Shaping a minibinder for a DUF6292 domain

A phenylalanine sits in a loop of our target, with an arginine close by on either side. The target is a DUF6292 domain-containing protein from Amycolatopsis, and the site also takes in several strands and another loop that carries a histidine. Facing it is a minibinder of 70 residues.

The target sequence is: MSSLIDSDVEYRFNRGLRGYLEAVTSALGIGLESCTVDLDTPVSAYIAIDWRLARFPGRDVALIWDEQHGWAATIEAGCGEDVIVLAYLGGDEVLPDPRQVVRFLAALRADDHSLGQPDPPGIRQPGNHDELLDRLG

The starting binder is: PPRRRRYYVGGVRSEEDIRAFAELLEQSRDLLSEDDYDLFSALVEAAEEYGFGVTSYLEALERIVARHAQ

The two are predicted to dock like this:
């Protein structure tokens, strides 16, 4: 009984998360093909960004999402082997409105760090995906 | 987009941590590509201006330096 319920929740969560990420990539003006999802714990996603920050002109930019900390803006280092977090979006919502994500990234592009925070926000613990599914909607 | 990724969790650190990072960067100058040196120099500036986490940058620098020393 519980394993069948857990499998249904995981299936619906995975579909809901992909729909949310599609909304985010659409709001960013890029395709979902730029997004990679990792369903291992903690569940996370990576979105490749097709422009660079003036402060770090030689480095690819990415957005990372995970179920514990929410969104972060990053740059790649070490020939792409390392990812360095520049800022977390913050707040208490792990799945914020896609427009908040767009505003956060646009602010960073303008070298405006007022919409993020350096510390990882402790929004939630990983797992409990029926809670995340409820937040999706 | 990479299939696997590593990322560093940043945090606000003391002036002592920022100074230690800057010192390691200068000590590592000859082991770094110009692009990597420019990257870490920009990260020092960002840490000084906005209080970005230095520990995550230090770990990344140490890892890159270790790869170049091989």
């Amino acid at each position: 009984m519980s394993s069948l319920i857990d499998s249904d929740v995981e299936y619906r969560f995975n579909r809901g998360l992909r729909g949310y990420l599609e909304a985010v990539t659409s709001a960013l003006g890029i395709g979902l093909e730029s997004c990679t999802v990792d369903l291992d714990t903690p569940v996370s996603a990576y979105i490749a960004i097709d422009w660079r920050l003036a402060r770090f002109p030689g480095r690819d930019v990415a957005l990372i999402w995970d179920e514990q900390h929410g969104w972060a803006a990053t740059i790649e280092a070490g020939c792409g082997e390392d990812v360095i977090v520049l800022a977390y979006l913050g707040g208490d919502e792990v799945l914020p409105d896609p427009r908040q994500v767009v505003r956060f990234l646009a602010a960073l592009r303008a070298d405006d760090h007022s919409l993020g925070q350096p510390d990882p926000p402790g929004i939630r613990q990983p797992g409990n995906h029926d809670e995340l599914l409820d937040r999706l909607g | 987009p990479p299939r696997r990724r590593r990322y560093y969790v940043g945090g606000v650190r003391s002036e002592e941590d920022i100074r230690a990072f800057a010192e390691l960067l200068e000590q590592s100058r000859d082991l770094l590509s110009e692009d990597d040196y420019d990257l870490f120099s920009a990260l020092v500036e960002a840490a000084e201006e906005y209080g970005f986490g230095v520990t995550s940058y230090l770990e990344a620098l140490e890892r890159i330096v270790a790869r170049h020393a091989q």

All the structures and outcomes here come from a structural model, so take them as likely but untested predictions. Each step makes one or more swaps in the best binder so far, the incumbent. Whenever I describe a contact, the binder residue comes first and its partners on the target follow.

We begin with Y50Q, in the binder's second helix, where Tyr50 rests against His113. Here the swap is predicted to keep binding steady, and the incumbent stays. The glutamine only grazes Arg55, Asp111 and His113, so the ring seems to add little in this design.

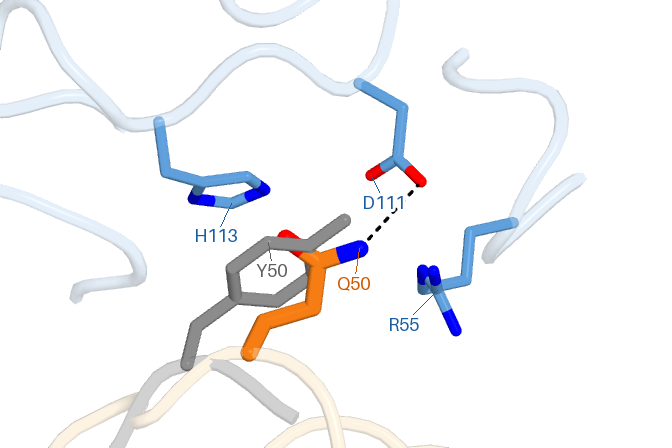
Y50Q, with the old side chain in gray, the new one in orange, and the target's Arg55, Asp111 and His113 in blue. Only one of the repeated predictions is pictured each time, with dashes for its possible hydrogen bonds; the text follows the consensus of the predictions, so the two can differ.

Next is F52R, in a binder loop, where Phe52 lies against Leu86 and His113. The predicted verdict is a greatly improved binder, which becomes the incumbent. Arg52 hydrogen-bonds to the backbone from His113 through Gly116 and leans on Pro118, and the binder's strand pairs more fully with the target's. Arginine probably suits this loop because it offers backbone carbonyls the donors that a phenyl ring lacks.

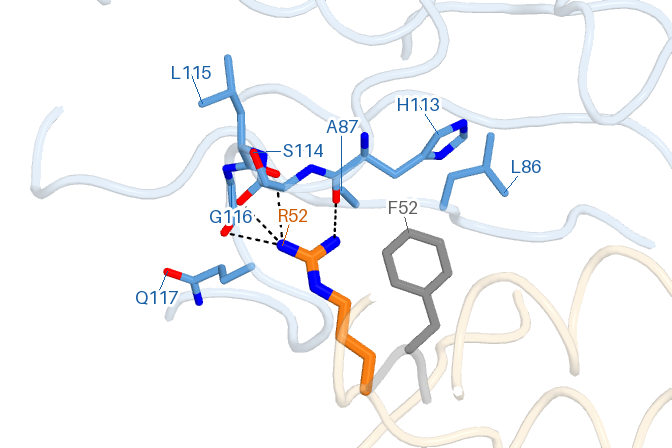
F52R beside the target's Leu86 and the loop from His113 to Gln117.

Now take V9Y with L43W. Val9, just past the binder's strand, touches Val85, Tyr88 and Pro120, while Leu43, in the second helix, touches Phe56 and Ile84. Relative to the incumbent, the pair is expected to bind far worse. The model cannot place this binder reliably, so crowding by the larger rings is only a guess.

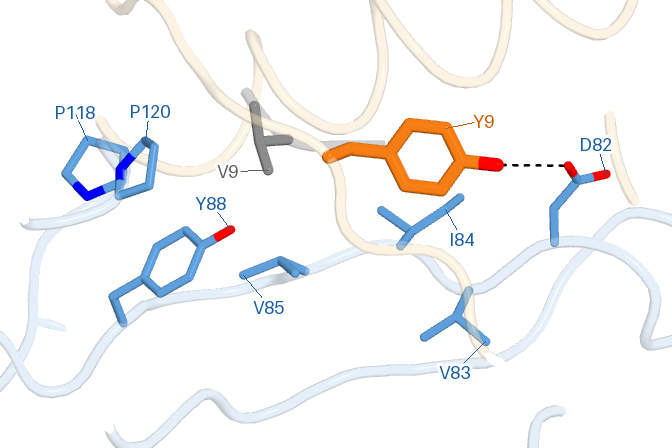
V9Y near the target's Val85, Tyr88 and Pro120.

The next step combines Y8T, V9L, D35E and A42V. Tyr8 hydrogen-bonds to Asp82 and pairs with Val83 and Val85, and Val9 sits as before. In the second helix, Asp35 has a backbone hydrogen bond with Arg59, and Ala42 touches Phe56. Our model suggests that the set severely hinders recognition. No dependable pose emerges, so contacts cannot explain the loss.

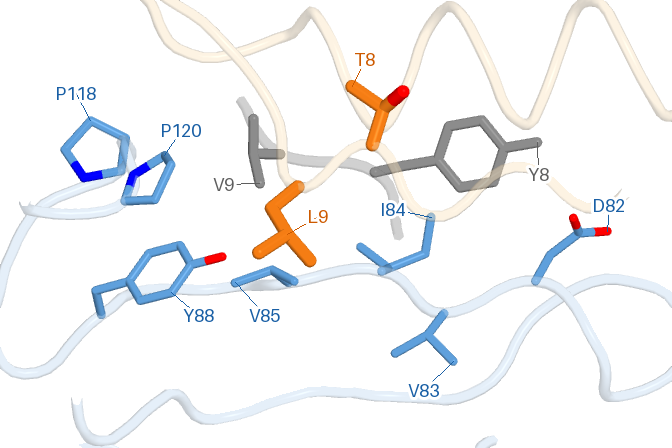
V9L and Y8T laid onto the earlier design's pose, near the target's Asp82, Val85 and Tyr88.

Consider R3K, R4F, V9A and A60L. Arg3 and Arg4, in the opening loop, have no lasting partners, Val9 is still against Val85, Tyr88 and Pro120, and Ala60, in the third helix, brushes Ile84. Here the swaps raise predicted binding, and all are carried forward. The pose shifts. Lys3 forms a salt bridge with Asp38, Phe4 settles against Tyr46, Ile64, Glu81 and Val83, and Leu60 reaches Ala77, Asp82 and Ile84, while Ala9 makes little contact. Added hydrophobic burial may help, but no single swap can take the credit.

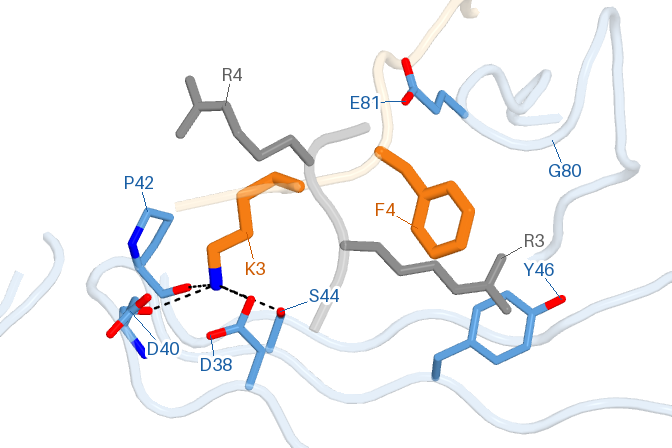
R3K and R4F near the target's Asp38, Tyr46 and Glu81, with the old binder laid onto the new pose.

Then come R6F, G10V, R13N and R52T. In this pose Arg6 bridges to Asp66, Gly10 skims Pro118 and Asp119, Arg13 is free, and Arg52 rests on Pro118. The computed verdict is an impaired binder. Phe6 lies on Ile64, Val83 and Val85, and Val10 meets Asp119, but Asn13 and Thr52 hold nothing. The lost salt bridge and loop contact may both matter.

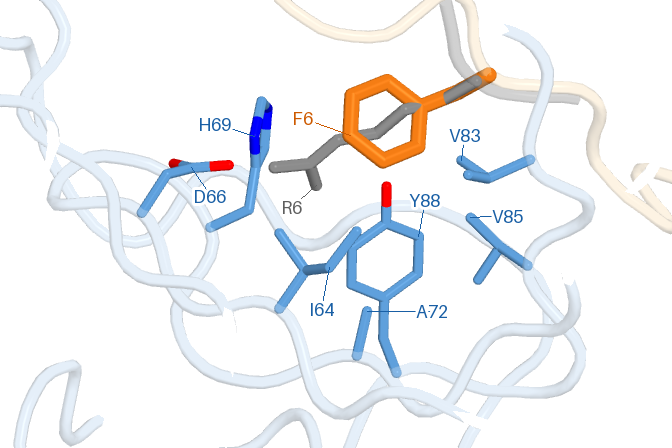
R6F among the target's Ile64, Asp66, Val83 and Val85.

We turn to L39V and L60Y. Leu39, in the second helix, nestles among Phe56, Arg59, Ala77 and Ile84, and Leu60 touches Ala77, Asp82 and Ile84. Relative to the incumbent, this variant is predicted to bind worse. Val39 retains only Arg59. Tyr60 bonds to the backbone of Gly78, but Arg63 loses its salt bridge to Asp82. Valine may be too short for its hollow.

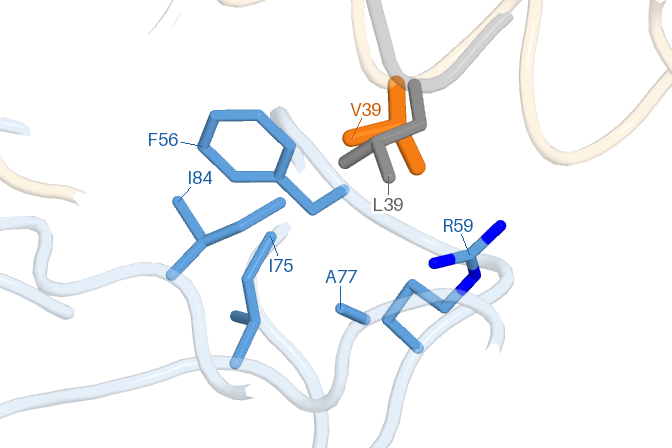
L39V facing the target's Phe56, Arg59, Ala77 and Ile84.

Next are F4R and A46M. Phe4 lies against Tyr46, Ile64, Glu81 and Val83, while Ala46, in the second helix, scarcely reaches Arg55. Our model suggests that the pair enhances recognition, and it becomes the incumbent. The pose shifts again: the restored Arg4 only skims Glu81, Lys3 leaves Asp38, and Arg6 regains backbone pairing with Glu81 and Val83. Met46 spans Arg55, Phe56, Leu86 and His113, plausibly filling space that alanine leaves empty, though its effect is not isolated.

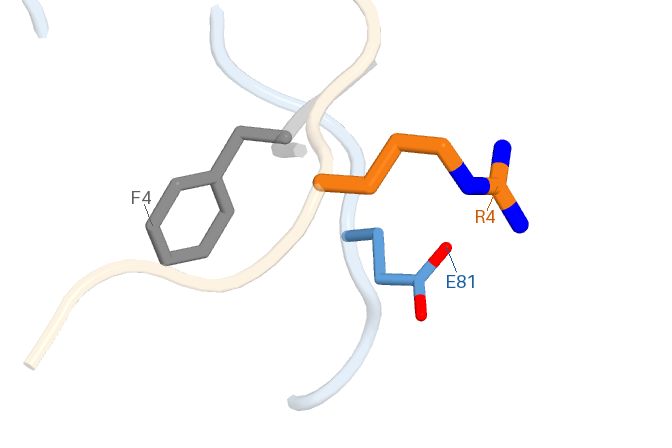
F4R near the target's Glu81, with the old binder laid onto the new pose.

With P1H and A42M, we change a proline that grazes Thr36 and an alanine that touches Phe56. Here predicted binding holds steady, and the incumbent stays. His1 rests on Thr36 and Met42 on Arg55 and Phe56, but Met46 slips off Leu86, perhaps cancelling any gain.

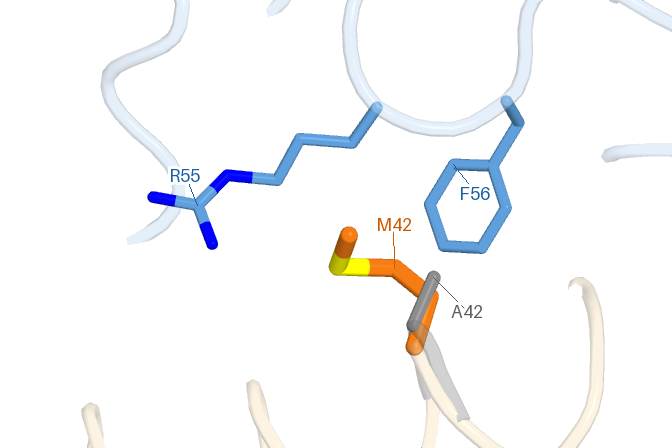
A42M beside the target's Arg55 and Phe56.

Now consider R6K, Y8I, L43V and R52Y. Arg6 and Tyr8 pair with the target's strand, Leu43 touches Phe56 and Ile84, and Arg52 again bonds to the His113 loop. The predicted verdict is a badly impaired binder. Strand pairing survives, but Ile8 loses Asp82, Val43 loses Ile84, and Tyr52 keeps only Pro118. Backbone pairing apparently cannot make up for those side chains.

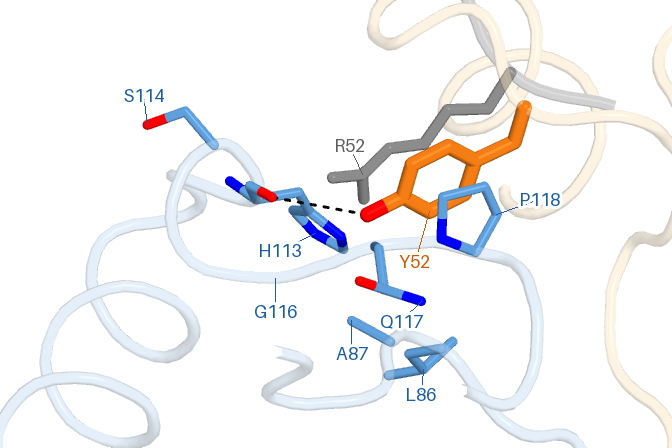
R52Y near the target's His113, Ser114, Gly116 and Pro118.

The following step makes E49K, R52I, Y57F and I64A. Glu49 bridges to Arg55, and Arg52 holds the His113 loop. In the third helix, Tyr57 touches Ile84 and bonds to the Val85 backbone, while the binder's Ile64 has no steady partner. Against the incumbent, the set is expected to bind worse. Lys49 finds Asp111 but sits near the like charge of Arg55, and Ala64 stays free. Ile52 and Phe57 lack the old hydrogen bonds, which likely contributes.

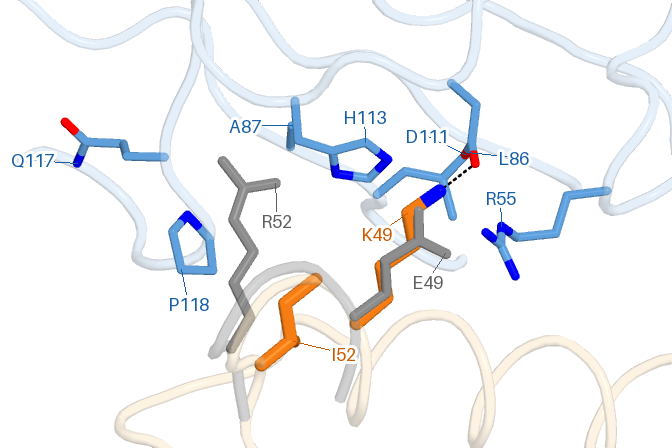
R52I and E49K with the target's Arg55, Asp111, His113 and Pro118.

In K3L with A42L, the outgoing lysine brushes Glu81 and the alanine touches Phe56. Our model suggests that recognition is essentially unaffected, so neither swap is kept. Leu3 finds no partner and Leu42 still meets Phe56, which implies some spare room there.

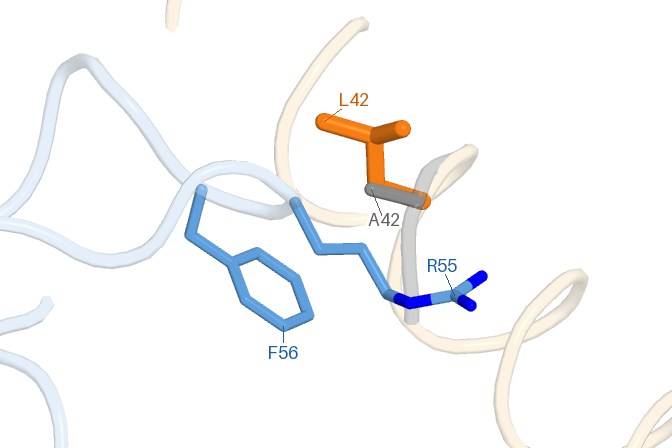
A42L next to the target's Arg55 and Phe56.

Take V12G and L39F. Val12, in a loop, makes a backbone hydrogen bond with Asp119, and Leu39 touches Phe56, Arg59 and Ile84. Here the swaps lower predicted binding. Gly12 hardly reaches Asp119. Phe39 adds Ile75 and Ala77, yet Met46 loses Phe56 and Leu86, so the ring may gain its contacts at a neighbor's expense.

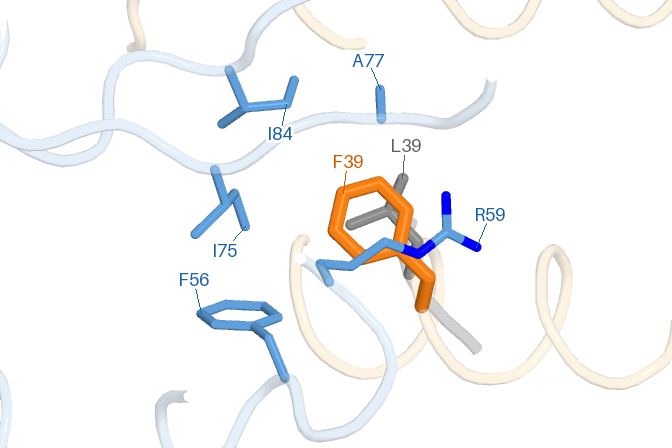
L39F among the target's Phe56, Arg59, Ile75, Ala77 and Ile84.

Next come R6M, Y7R, V12L and E49D. Arg6 pairs with Glu81 and Val83, Tyr7 covers Ile64, Val83 and Val85, Val12 bonds to Asp119, and Glu49 bridges to Arg55. The computed verdict is a much poorer binder. Asp49 keeps the bridge, but Leu12 lets go. Arg7 now pairs with Val83 and Val85 while Met6 takes the tyrosine's old place, suggesting that the strand has slipped out of register.

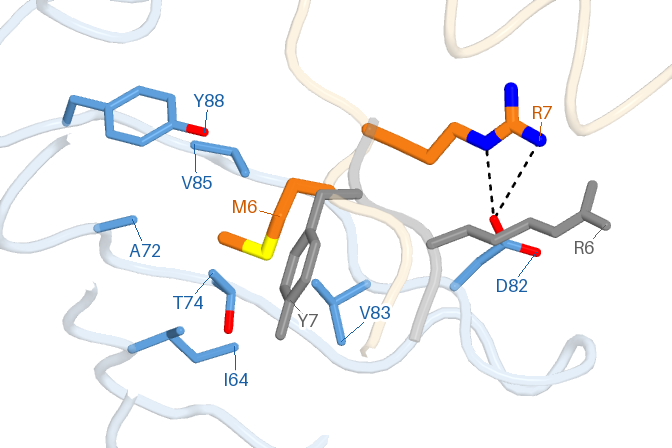
Y7R and R6M by the target's Ile64, Asp82, Val83 and Val85.

Another step joins Y8R, E49A, Y50L and L60E. Tyr8 holds Asp82 and the target's strand, Glu49 holds Arg55, Tyr50 bonds to the His113 backbone, and Leu60 lies on Asp82 and Ile84. Relative to the incumbent, predicted binding is far worse. Arg8 disengages, Arg6 loses its pairing, and Ala49 cannot form a salt bridge. Leu50 still touches His113, and Glu60 touches Ile84. The loosened strand is a likely cause.

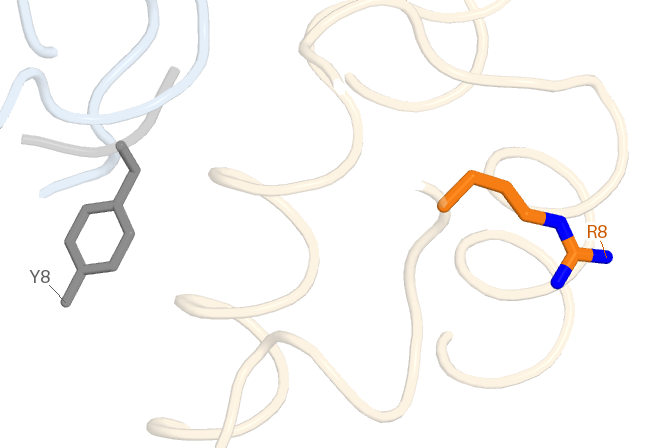
Y8R, with the old binder laid onto the new pose and no target residue drawn.

Now for G10W and L43Y. Gly10 skims Val85 and Pro118, and Leu43 sits against Phe56 and Ile84. Our model suggests that the pair strongly hinders recognition. Trp10 bonds to the Leu86 backbone and Tyr43 adds Ile75, but Arg52 loses its bonds to Ser114, Leu115 and Gly116. The extra bulk may pry the arginine away.

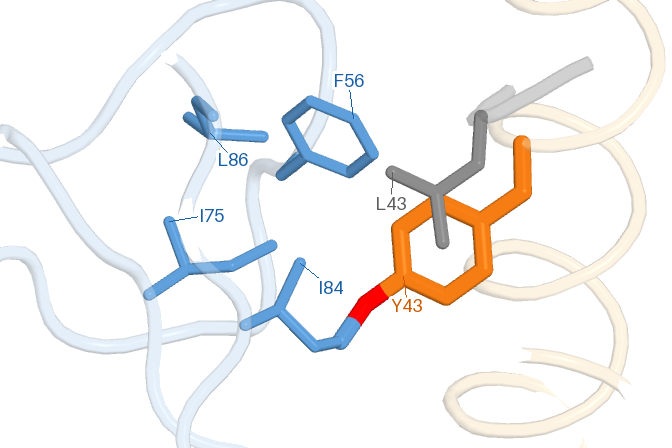
L43Y among the target's Phe56, Ile75, Ile84 and Leu86.

We move to V12G, L39V, E49I and L60I. Val12 bonds to Asp119, Glu49 bridges to Arg55, and both leucines touch Ile84. Here the swaps reduce computed binding. Ile60 keeps similar contacts, but Gly12 loses Asp119, Val39 loses Ile84, and Ile49 only grazes Arg55. These losses probably add up.

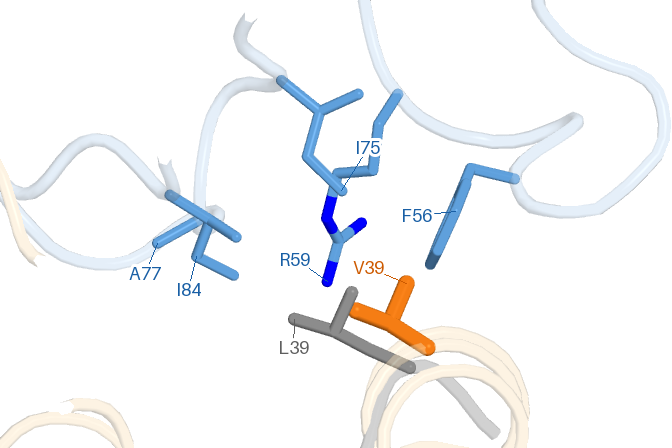
L39V with the target's Phe56, Arg59 and Ile84.

Consider K3H, L43I, E49Y and Y57W. Lys3 brushes Glu81, Leu43 touches Phe56 and Ile84, Glu49 bridges to Arg55, and Tyr57 bonds to Val85. The predicted verdict is a weaker binder. His3 skims Asp38 and Ile43 keeps its partners, but Tyr49 holds nothing and Trp57 keeps only Ile84. Met46 also leaves Phe56 and Leu86, so both polar and hydrophobic losses may count.

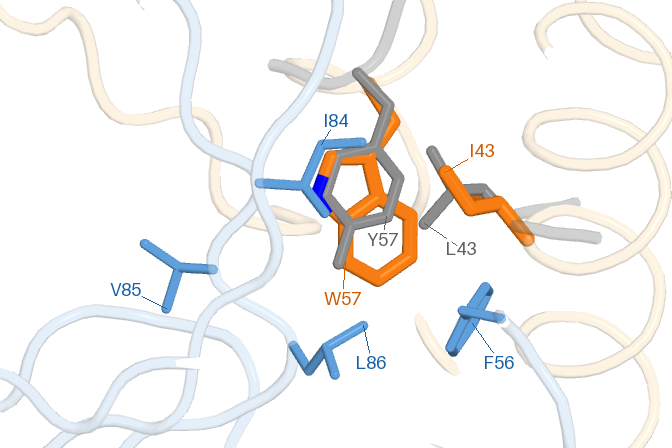
L43I and Y57W near the target's Phe56, Ile84, Val85 and Leu86.

Then there is D35E, where Asp35 has its backbone hydrogen bond with Arg59. Relative to the incumbent, it is expected to bind about the same, and it is not kept. Glu35 makes the same bond, which seems indifferent to the added length.

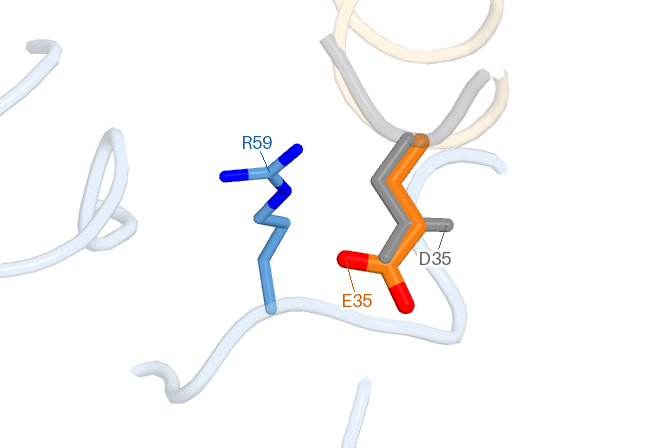
D35E beside the target's Arg59.

The best design overall is the incumbent from the F4R and A46M step. It differs from the start by R3K, V9A, A46M, F52R and A60L, and it is predicted to bind far better, with a confidently modelled interface.

Its sequence is: PPKRRRYYAGGVRSEEDIRAFAELLEQSRDLLSEDDYDLFSALVEMAEEYGRGVTSYLELLERIVARHAQ

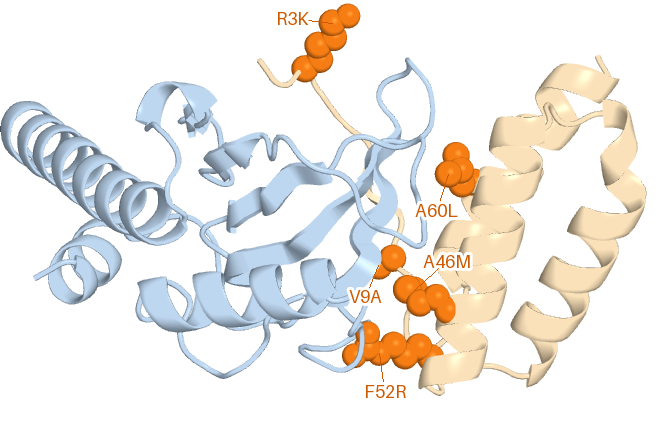
The whole final complex, with the target in pale blue, the binder in pale orange, and side chains that differ from the start as orange spheres.

So what does this target want? The predictions most clearly favor arginine at binder position 52, donating hydrogen bonds to the target's backbone from His113 to Gly116. They also favor a binder strand kept in register, with Tyr7 on Val83 and Val85 and Tyr8 bonded to Asp82. Around the target's Phe56 and Ile84, they favor flexible hydrophobic side chains: leucine at binder positions 39, 43 and 60, and methionine at 46. At the rim, the favored design joins Asp36 to Arg59, Glu49 to Arg55, Arg63 to Asp82, and Tyr57 to the Val85 backbone.

The model tolerates glutamate at binder position 35 and leucine or methionine at 42. It disfavors variants that put rings or beta-branched residues at 39 and 43, replace the strand's tyrosines, or give up Arg52 or the acid at 49. Those warnings come from swaps made in groups, so they are firmer as a pattern than for any one residue.